Client: The target is a DUF4358 domain-containing protein from Bacillales: MADEMLERVKQPMLIEMKIDQLKDTYGLDPALLEEFTVRYPLMNVKTNEIAIFKVKDEKEIATVKLAIEKRATVVQKQFEFYLPDQYENAKNYKIITNGKYVLFLISESADELGKAFSTFFKTS

The starting design is a 65-residue minibinder: NSEEEEEAEEALSRLIDNVAEDIRSGIRILAEASDEHREEVAEDLMRQIRAHRELMRERARRRAQ

Predicted complex (target, then binder):
Amino acid sequence: MADEMLERVKQPMLIEMKIDQLKDTYGLDPALLEEFTVRYPLMNVKTNEIAIFKVKDEKEIATVKLAIEKRATVVQKQFEFYLPDQYENAKNYKIITNGKYVLFLISESADELGKAFSTFFKTS
Amino acid sequence: NSEEEEEAEEALSRLIDNVAEDIRSGIRILAEASDEHREEVAEDLMRQIRAHRELMRERARRRAQ
């Protein structure tokens, strides 16, 4: 899913967040998730972030959305006086929910990434 | 007031220190970068260095007022 989205929509260099980083960065207990993928910049001069969370139970979608809102605020505060273009990028984040999936996007190409994400849920 | 100014300078100084630490990490990342990624890492590192310099200039401007 994430790898296909990144092939379709060019991004700066991103690296994969490991499970032990998830609690510190998002405040999320991995036990709530069936799976997750988070891609974030190697160098801390970009705010580009692509996160896909699949919850075990739909009741946890609200918890994930709150964690994402908090993460977005942290990123915005980190860049507000540092790099204005990156701060604006972070302010324009998107959250897209589909079934048990929650997508969080900070990207100049968030619309295209959102469209790519949606293709995984089309009926065959 | 003096208390608000002190808090604002502390926040600016913390940002300056954080960017300096990012620069040190960026130097290590550049030294280990593959040929594929080296140019992008170098550009990002230069951006960090320029931003750090501008933040220090801003702090100096505030202290001169």

Where do they meet?

Consultant: Two binder helices face a site made mostly of target loops, around Met13, Leu42 through Lys46, and Phe81 through Leu83. Every structure and outcome here reflects a computed prediction, not a measurement.

Client: What about changing the binder's asparagine 1 to serine and histidine 37 to asparagine? Only the histidine has a steady contact, with target Met13.

Consultant: This variant ranks better and becomes the reference, the design we build on and compare against. Binder Asn37 still touches Met13 and Ser1 stays free, so the contacts don't explain the gain.

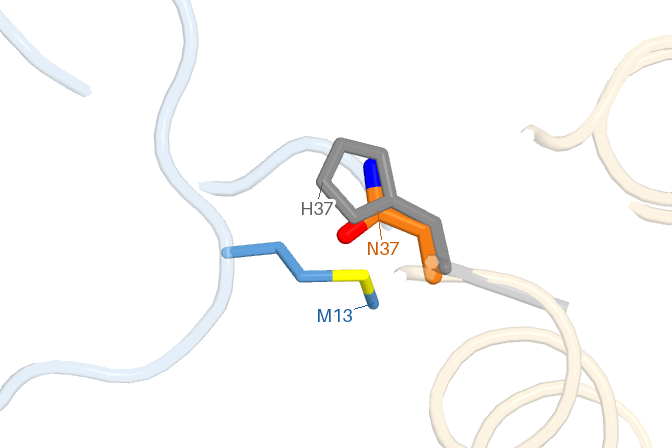
Histidine 37 to asparagine beside target Met13, with the old side chain gray, the new orange and the target blue. These views use one predicted model apiece and draw its polar contacts as dashes; the text counts only contacts that most of the models share.

Client: Glutamine 48 to serine and alanine 51 to leucine? The originals rest on target Val45 and Tyr82, respectively.

Consultant: It ranks far worse and cannot be placed reliably. Serine may be too short, or leucine too bulky.

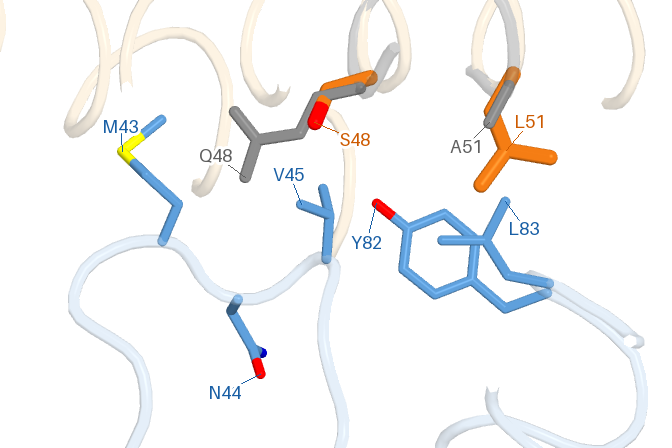
Glutamine 48 to serine and alanine 51 to leucine, overlaid on the earlier pose near target Val45 and Tyr82.

Client: Glutamate 40 to arginine and arginine 47 to lysine? The glutamate touches target Met13 and hydrogen-bonds to its backbone; the arginine meets target Val45, near Lys46.

Consultant: That is a much poorer predicted binder. The hydrogen bond and Val45 contact disappear, as does binder Asp44's salt bridge to target Lys46. Arginine's side chain cannot replace glutamate as a hydrogen-bond acceptor, which may contribute.

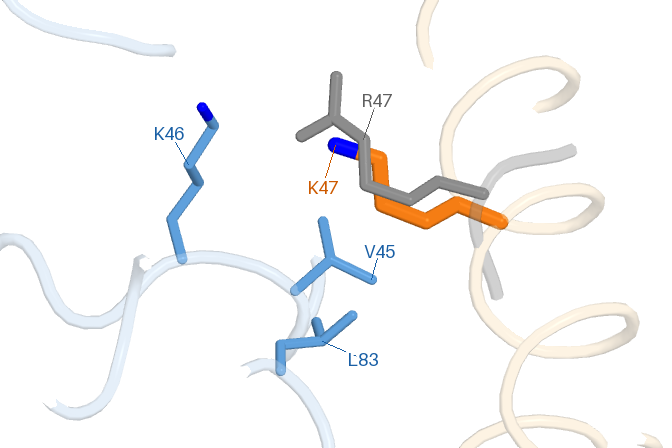
Arginine 47 to lysine near target Val45 and Lys46.

Client: Glutamate 40 to phenylalanine and aspartate 44 to tyrosine? Besides that salt bridge, the aspartate contacts target Met43 and Val45.

Consultant: The pair is predicted to diminish binding sharply, leaving no dependable pose. Removing two polar anchors together is a plausible cause.

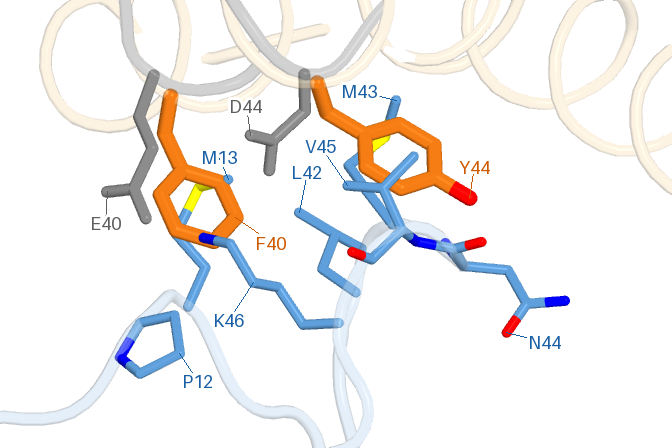
Glutamate 40 to phenylalanine and aspartate 44 to tyrosine, overlaid on the earlier pose near target Met13 and Lys46.

Client: Glycine 26 to valine and glutamine 48 to tyrosine? The glycine grazes target Met43, while the glutamine meets Val45.

Consultant: It is far inferior by the score, and its placement is uncertain. Either larger residue could crowd that loop.

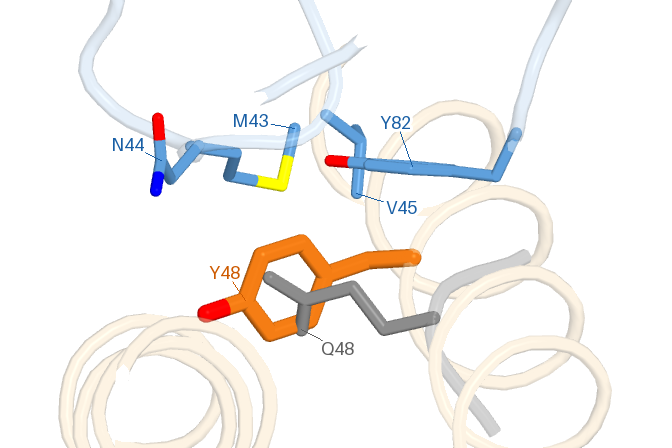
Glutamine 48 to tyrosine near target Met43 and Val45.

Client: Glutamate 40 to phenylalanine and alanine 51 to valine, at the contacts with target Met13 and Tyr82?

Consultant: This ranks much worse, with no trustworthy pose. The cause could be a lost hydrogen bond or valine's branched bulk.

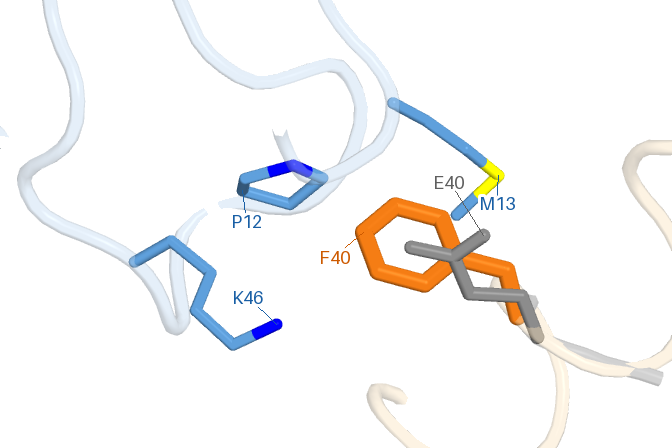
Glutamate 40 to phenylalanine, overlaid on the earlier pose near target Met13.

Client: Arginine 47 to phenylalanine and glutamine 48 to phenylalanine? Both originals lie against target Val45.

Consultant: It is a far poorer predicted binder, without a settled arrangement. Rigid rings may fit badly against this loop.

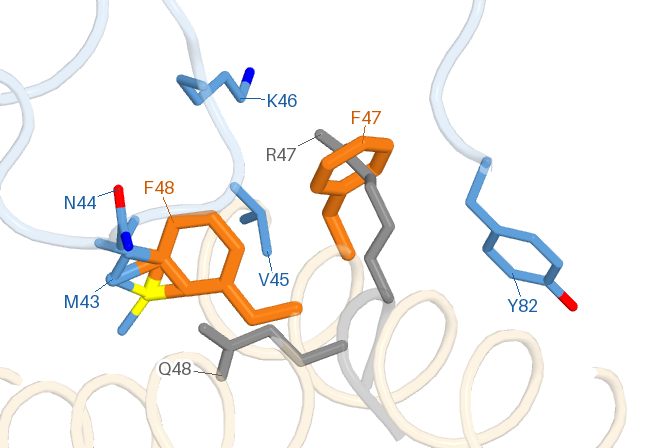
Arginine 47 and glutamine 48 each changed to phenylalanine near target Val45.

Client: Asparagine 18 to arginine and glutamine 48 to methionine? The asparagine has no steady partner; the glutamine has target Val45.

Consultant: The pair is predicted to boost binding, and both substitutions enter the reference. Binder Arg18 hydrogen-bonds to target Gln78's backbone, and Met48 spreads across target Met43, Asn44 and Val45. Arginine's reach and methionine's flexible, nonpolar chain may both help.

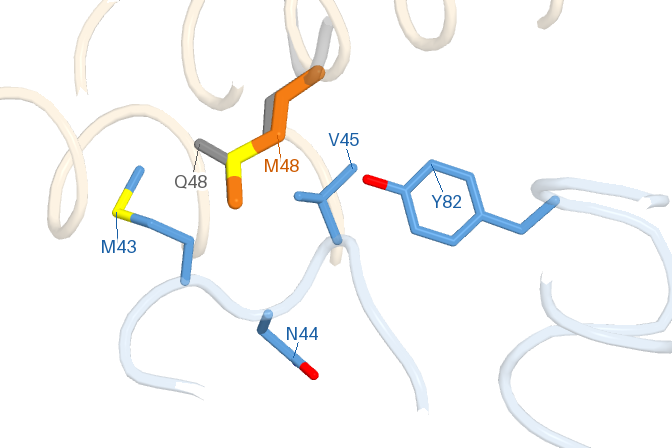
Glutamine 48 to methionine near target Met43, Asn44 and Val45.

Client: Glutamate 40 to lysine and alanine 51 to threonine, again opposite target Met13 and Tyr82?

Consultant: That ranks far worse, and the docking is unclear. Lysine cannot accept glutamate's hydrogen bond, and threonine may crowd the tyrosine.

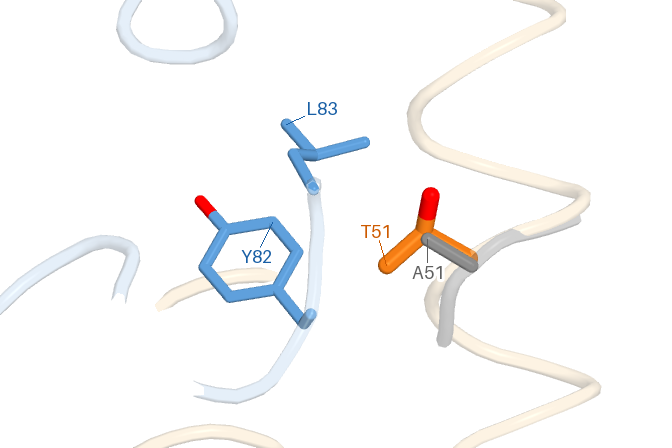
Alanine 51 to threonine near target Tyr82 and Leu83.

Client: Valine 41 to isoleucine and methionine 48 to valine? Binder Val41 touches target Met13 and Met43; the methionine covers Met43 through Val45.

Consultant: By the score it is much inferior, with no reliable pose. Valine probably lacks methionine's reach, though neither substitution is isolated.

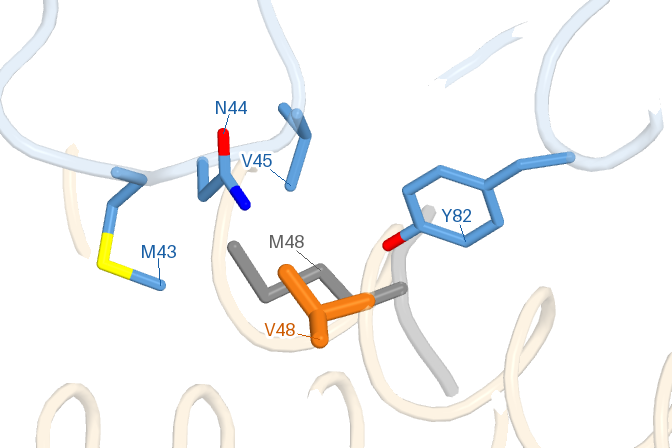
Methionine 48 to valine near target Met43, Asn44 and Val45.

Client: Valine 19 to arginine and glutamate 40 to arginine? The valine sits against target Tyr82, and the glutamate bonds to Met13.

Consultant: This is predicted to diminish binding greatly. Binder Arg19 keeps Tyr82 and bonds to target Gln78's backbone, but the Met13 bond goes, and binder Leu15 leaves target Phe81 and Tyr82. Those losses apparently outweigh the gain.

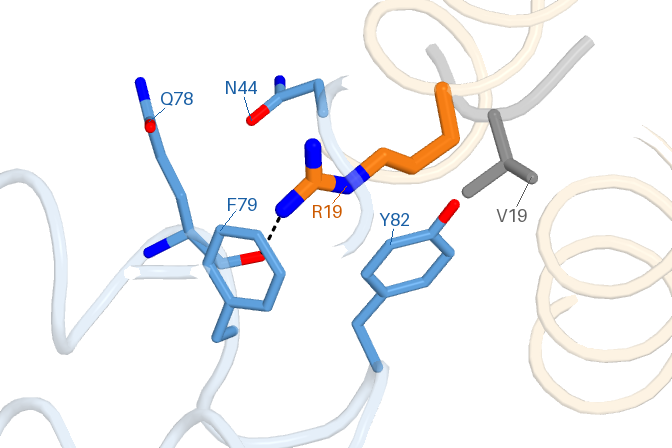
Valine 19 to arginine near target Gln78 and Tyr82.

Client: Arginine 18 to asparagine and arginine 47 to glutamate? The first bonds to target Gln78; the second touches Val45 and now forms a salt bridge with target Asp85.

Consultant: It ranks much worse. Those contacts vanish, and binder Glu47 only brushes target Leu83. Repulsion from Asp85 may add to the cost.

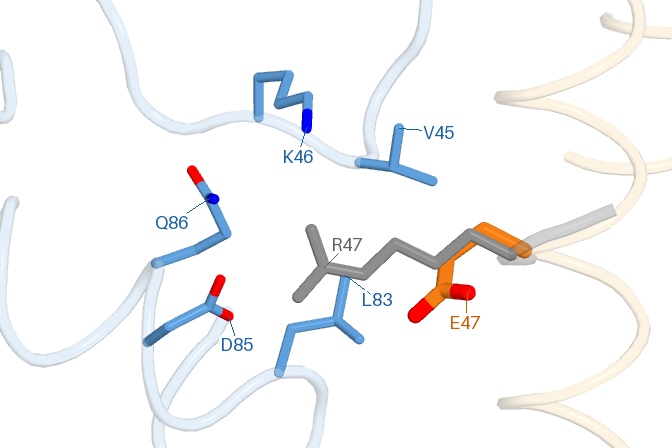
Arginine 47 to glutamate near target Val45, Leu83 and Asp85.

Client: Glutamate 21 to arginine and glutamate 54 to arginine? Neither glutamate consistently touches the target.

Consultant: This is a better predicted binder and becomes the reference. Binder Arg54 hydrogen-bonds to target Tyr82's backbone, while Arg21 stays free. The bond may help, as may the shift in charge.

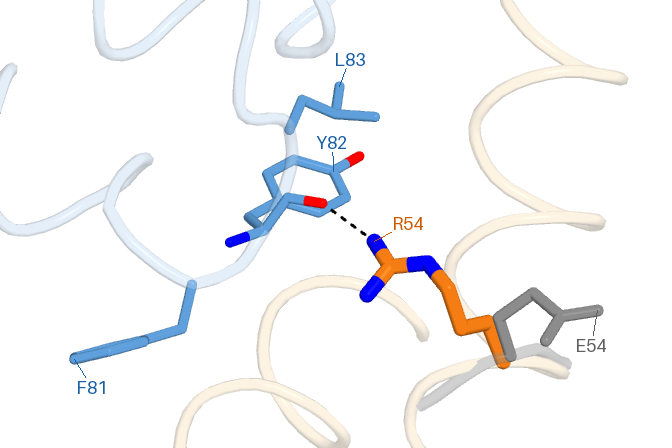
Glutamate 54 to arginine near target Tyr82.

Client: Glutamate 43 to arginine and aspartate 44 to phenylalanine? The glutamate lacks a steady partner; the aspartate meets target Met43, Val45 and Lys46.

Consultant: It ranks about the same, so the reference stays. Binder Arg43 is free, Phe44 lies against all three residues, and Arg47 gains a salt bridge to target Asp85. That may offset losing the Lys46 salt bridge, the Met13 hydrogen bond and binder Met48's contact with target Asn44.

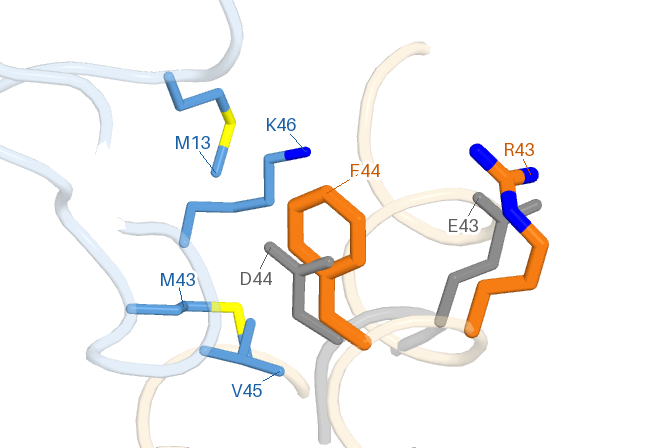
Glutamate 43 to arginine and aspartate 44 to phenylalanine near target Met43, Val45 and Lys46.

Client: Valine 41 to isoleucine and methionine 48 to lysine? Together the originals cover target Met13 and Met43 through Val45.

Consultant: The result is a far poorer predicted binder. Isoleucine adds target Leu42, but binder Lys48 and Asp22 no longer pack against target Asn44. Lysine's charge probably suits this largely nonpolar spot badly.

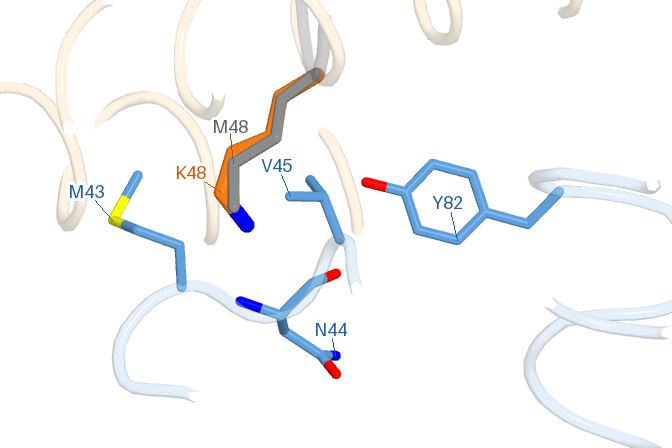
Methionine 48 to lysine near target Met43, Asn44 and Val45.

Client: Arginine 18 to asparagine and asparagine 37 to glutamate? Their present partners are target Gln78 and Met13.

Consultant: It ranks worse. Binder Glu37 keeps Met13, while Asn18 loses Gln78. That points toward the missing arginine, although the added acid could matter.

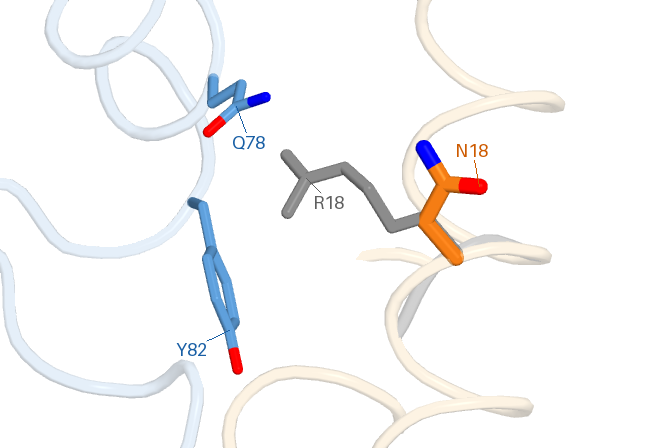
Arginine 18 to asparagine near target Gln78.

Client: Asparagine 37 to phenylalanine and leucine 55 to tyrosine? The asparagine touches target Met13; the leucine skims target Phe81 and Tyr82.

Consultant: It is far inferior by the score, with its position unresolved. Either ring might be too large.

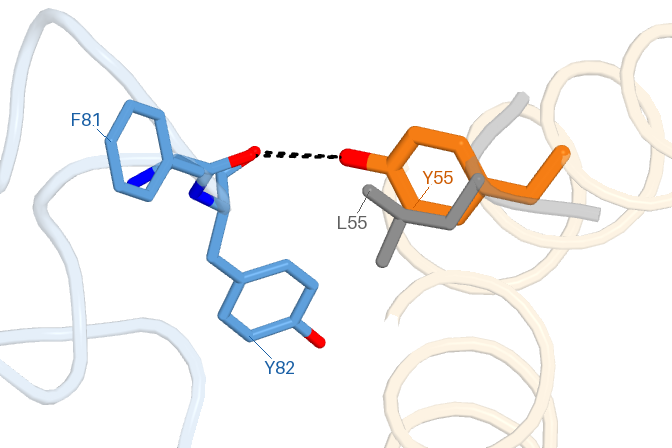
Leucine 55 to tyrosine near target Phe81 and Tyr82.

Client: Valine 41 to isoleucine and arginine 54 to histidine? The valine meets target Met13 and Met43; the arginine bonds to Tyr82.

Consultant: The ranking is essentially unchanged, and the reference stands. Isoleucine adds target Leu42 while histidine loses the bond, so the effects may cancel or both be small. This also suggests position 48 drives the earlier losses involving isoleucine.

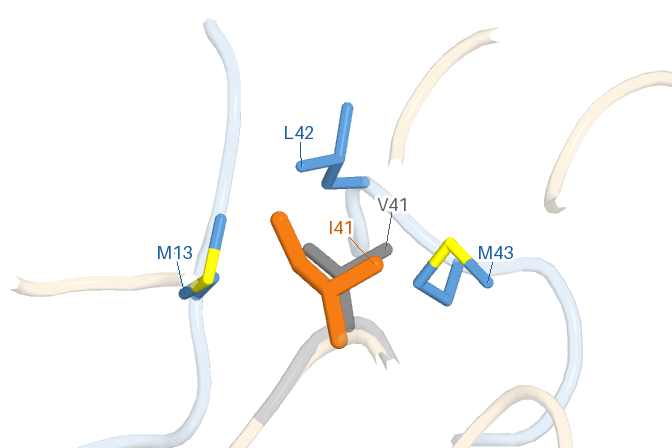
Valine 41 to isoleucine near target Met13, Leu42 and Met43.

Client: Which design comes out best overall?

Consultant: The one carrying Ser1, Arg18, Arg21, Asn37, Met48 and Arg54. It ranks far better than the start, with a confidently predicted interface: SSEEEEEAEEALSRLIDRVARDIRSGIRILAEASDENREEVAEDLMRMIRAHRRLMRERARRRAQ

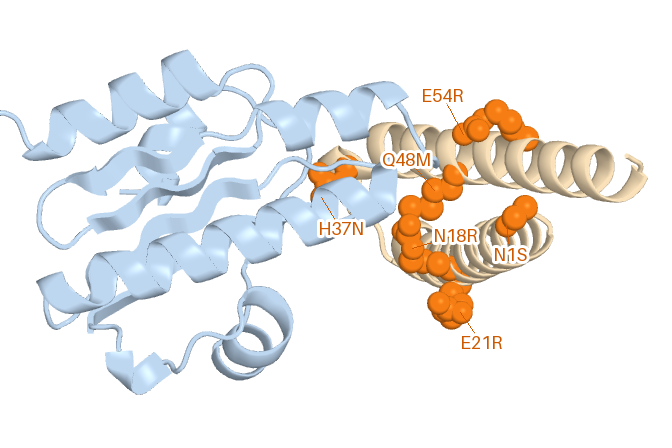
The final complex, with the target pale blue, the binder pale orange and side chains that differ from the start as orange spheres.

Client: What does this target want from a binder?

Consultant: The predictions favor nonpolar cover over two patches. Binder Leu15, Val19 and a small Ala51 meet the target's Phe81 and Tyr82 patch. Binder Ile29, Val41 and a flexible, uncharged Met48 cover target Leu42 through Val45.

Around these, they favor polar anchors: binder Glu40 to target Met13's backbone, Asp22 to target Asn44, and Arg18 and perhaps Arg54 to the backbones of target Gln78 and Tyr82. Binder Arg47 seems worth keeping beside target Val45 and Asp85. Binder Asp44 pairs with target Lys46, though phenylalanine appears tolerated there.

They disfavor variants that replace Glu40 or Arg47, enlarge Ala51, or put a short, aromatic or positively charged residue at position 48. Because the substitutions all come in pairs, each single-position preference remains an inference.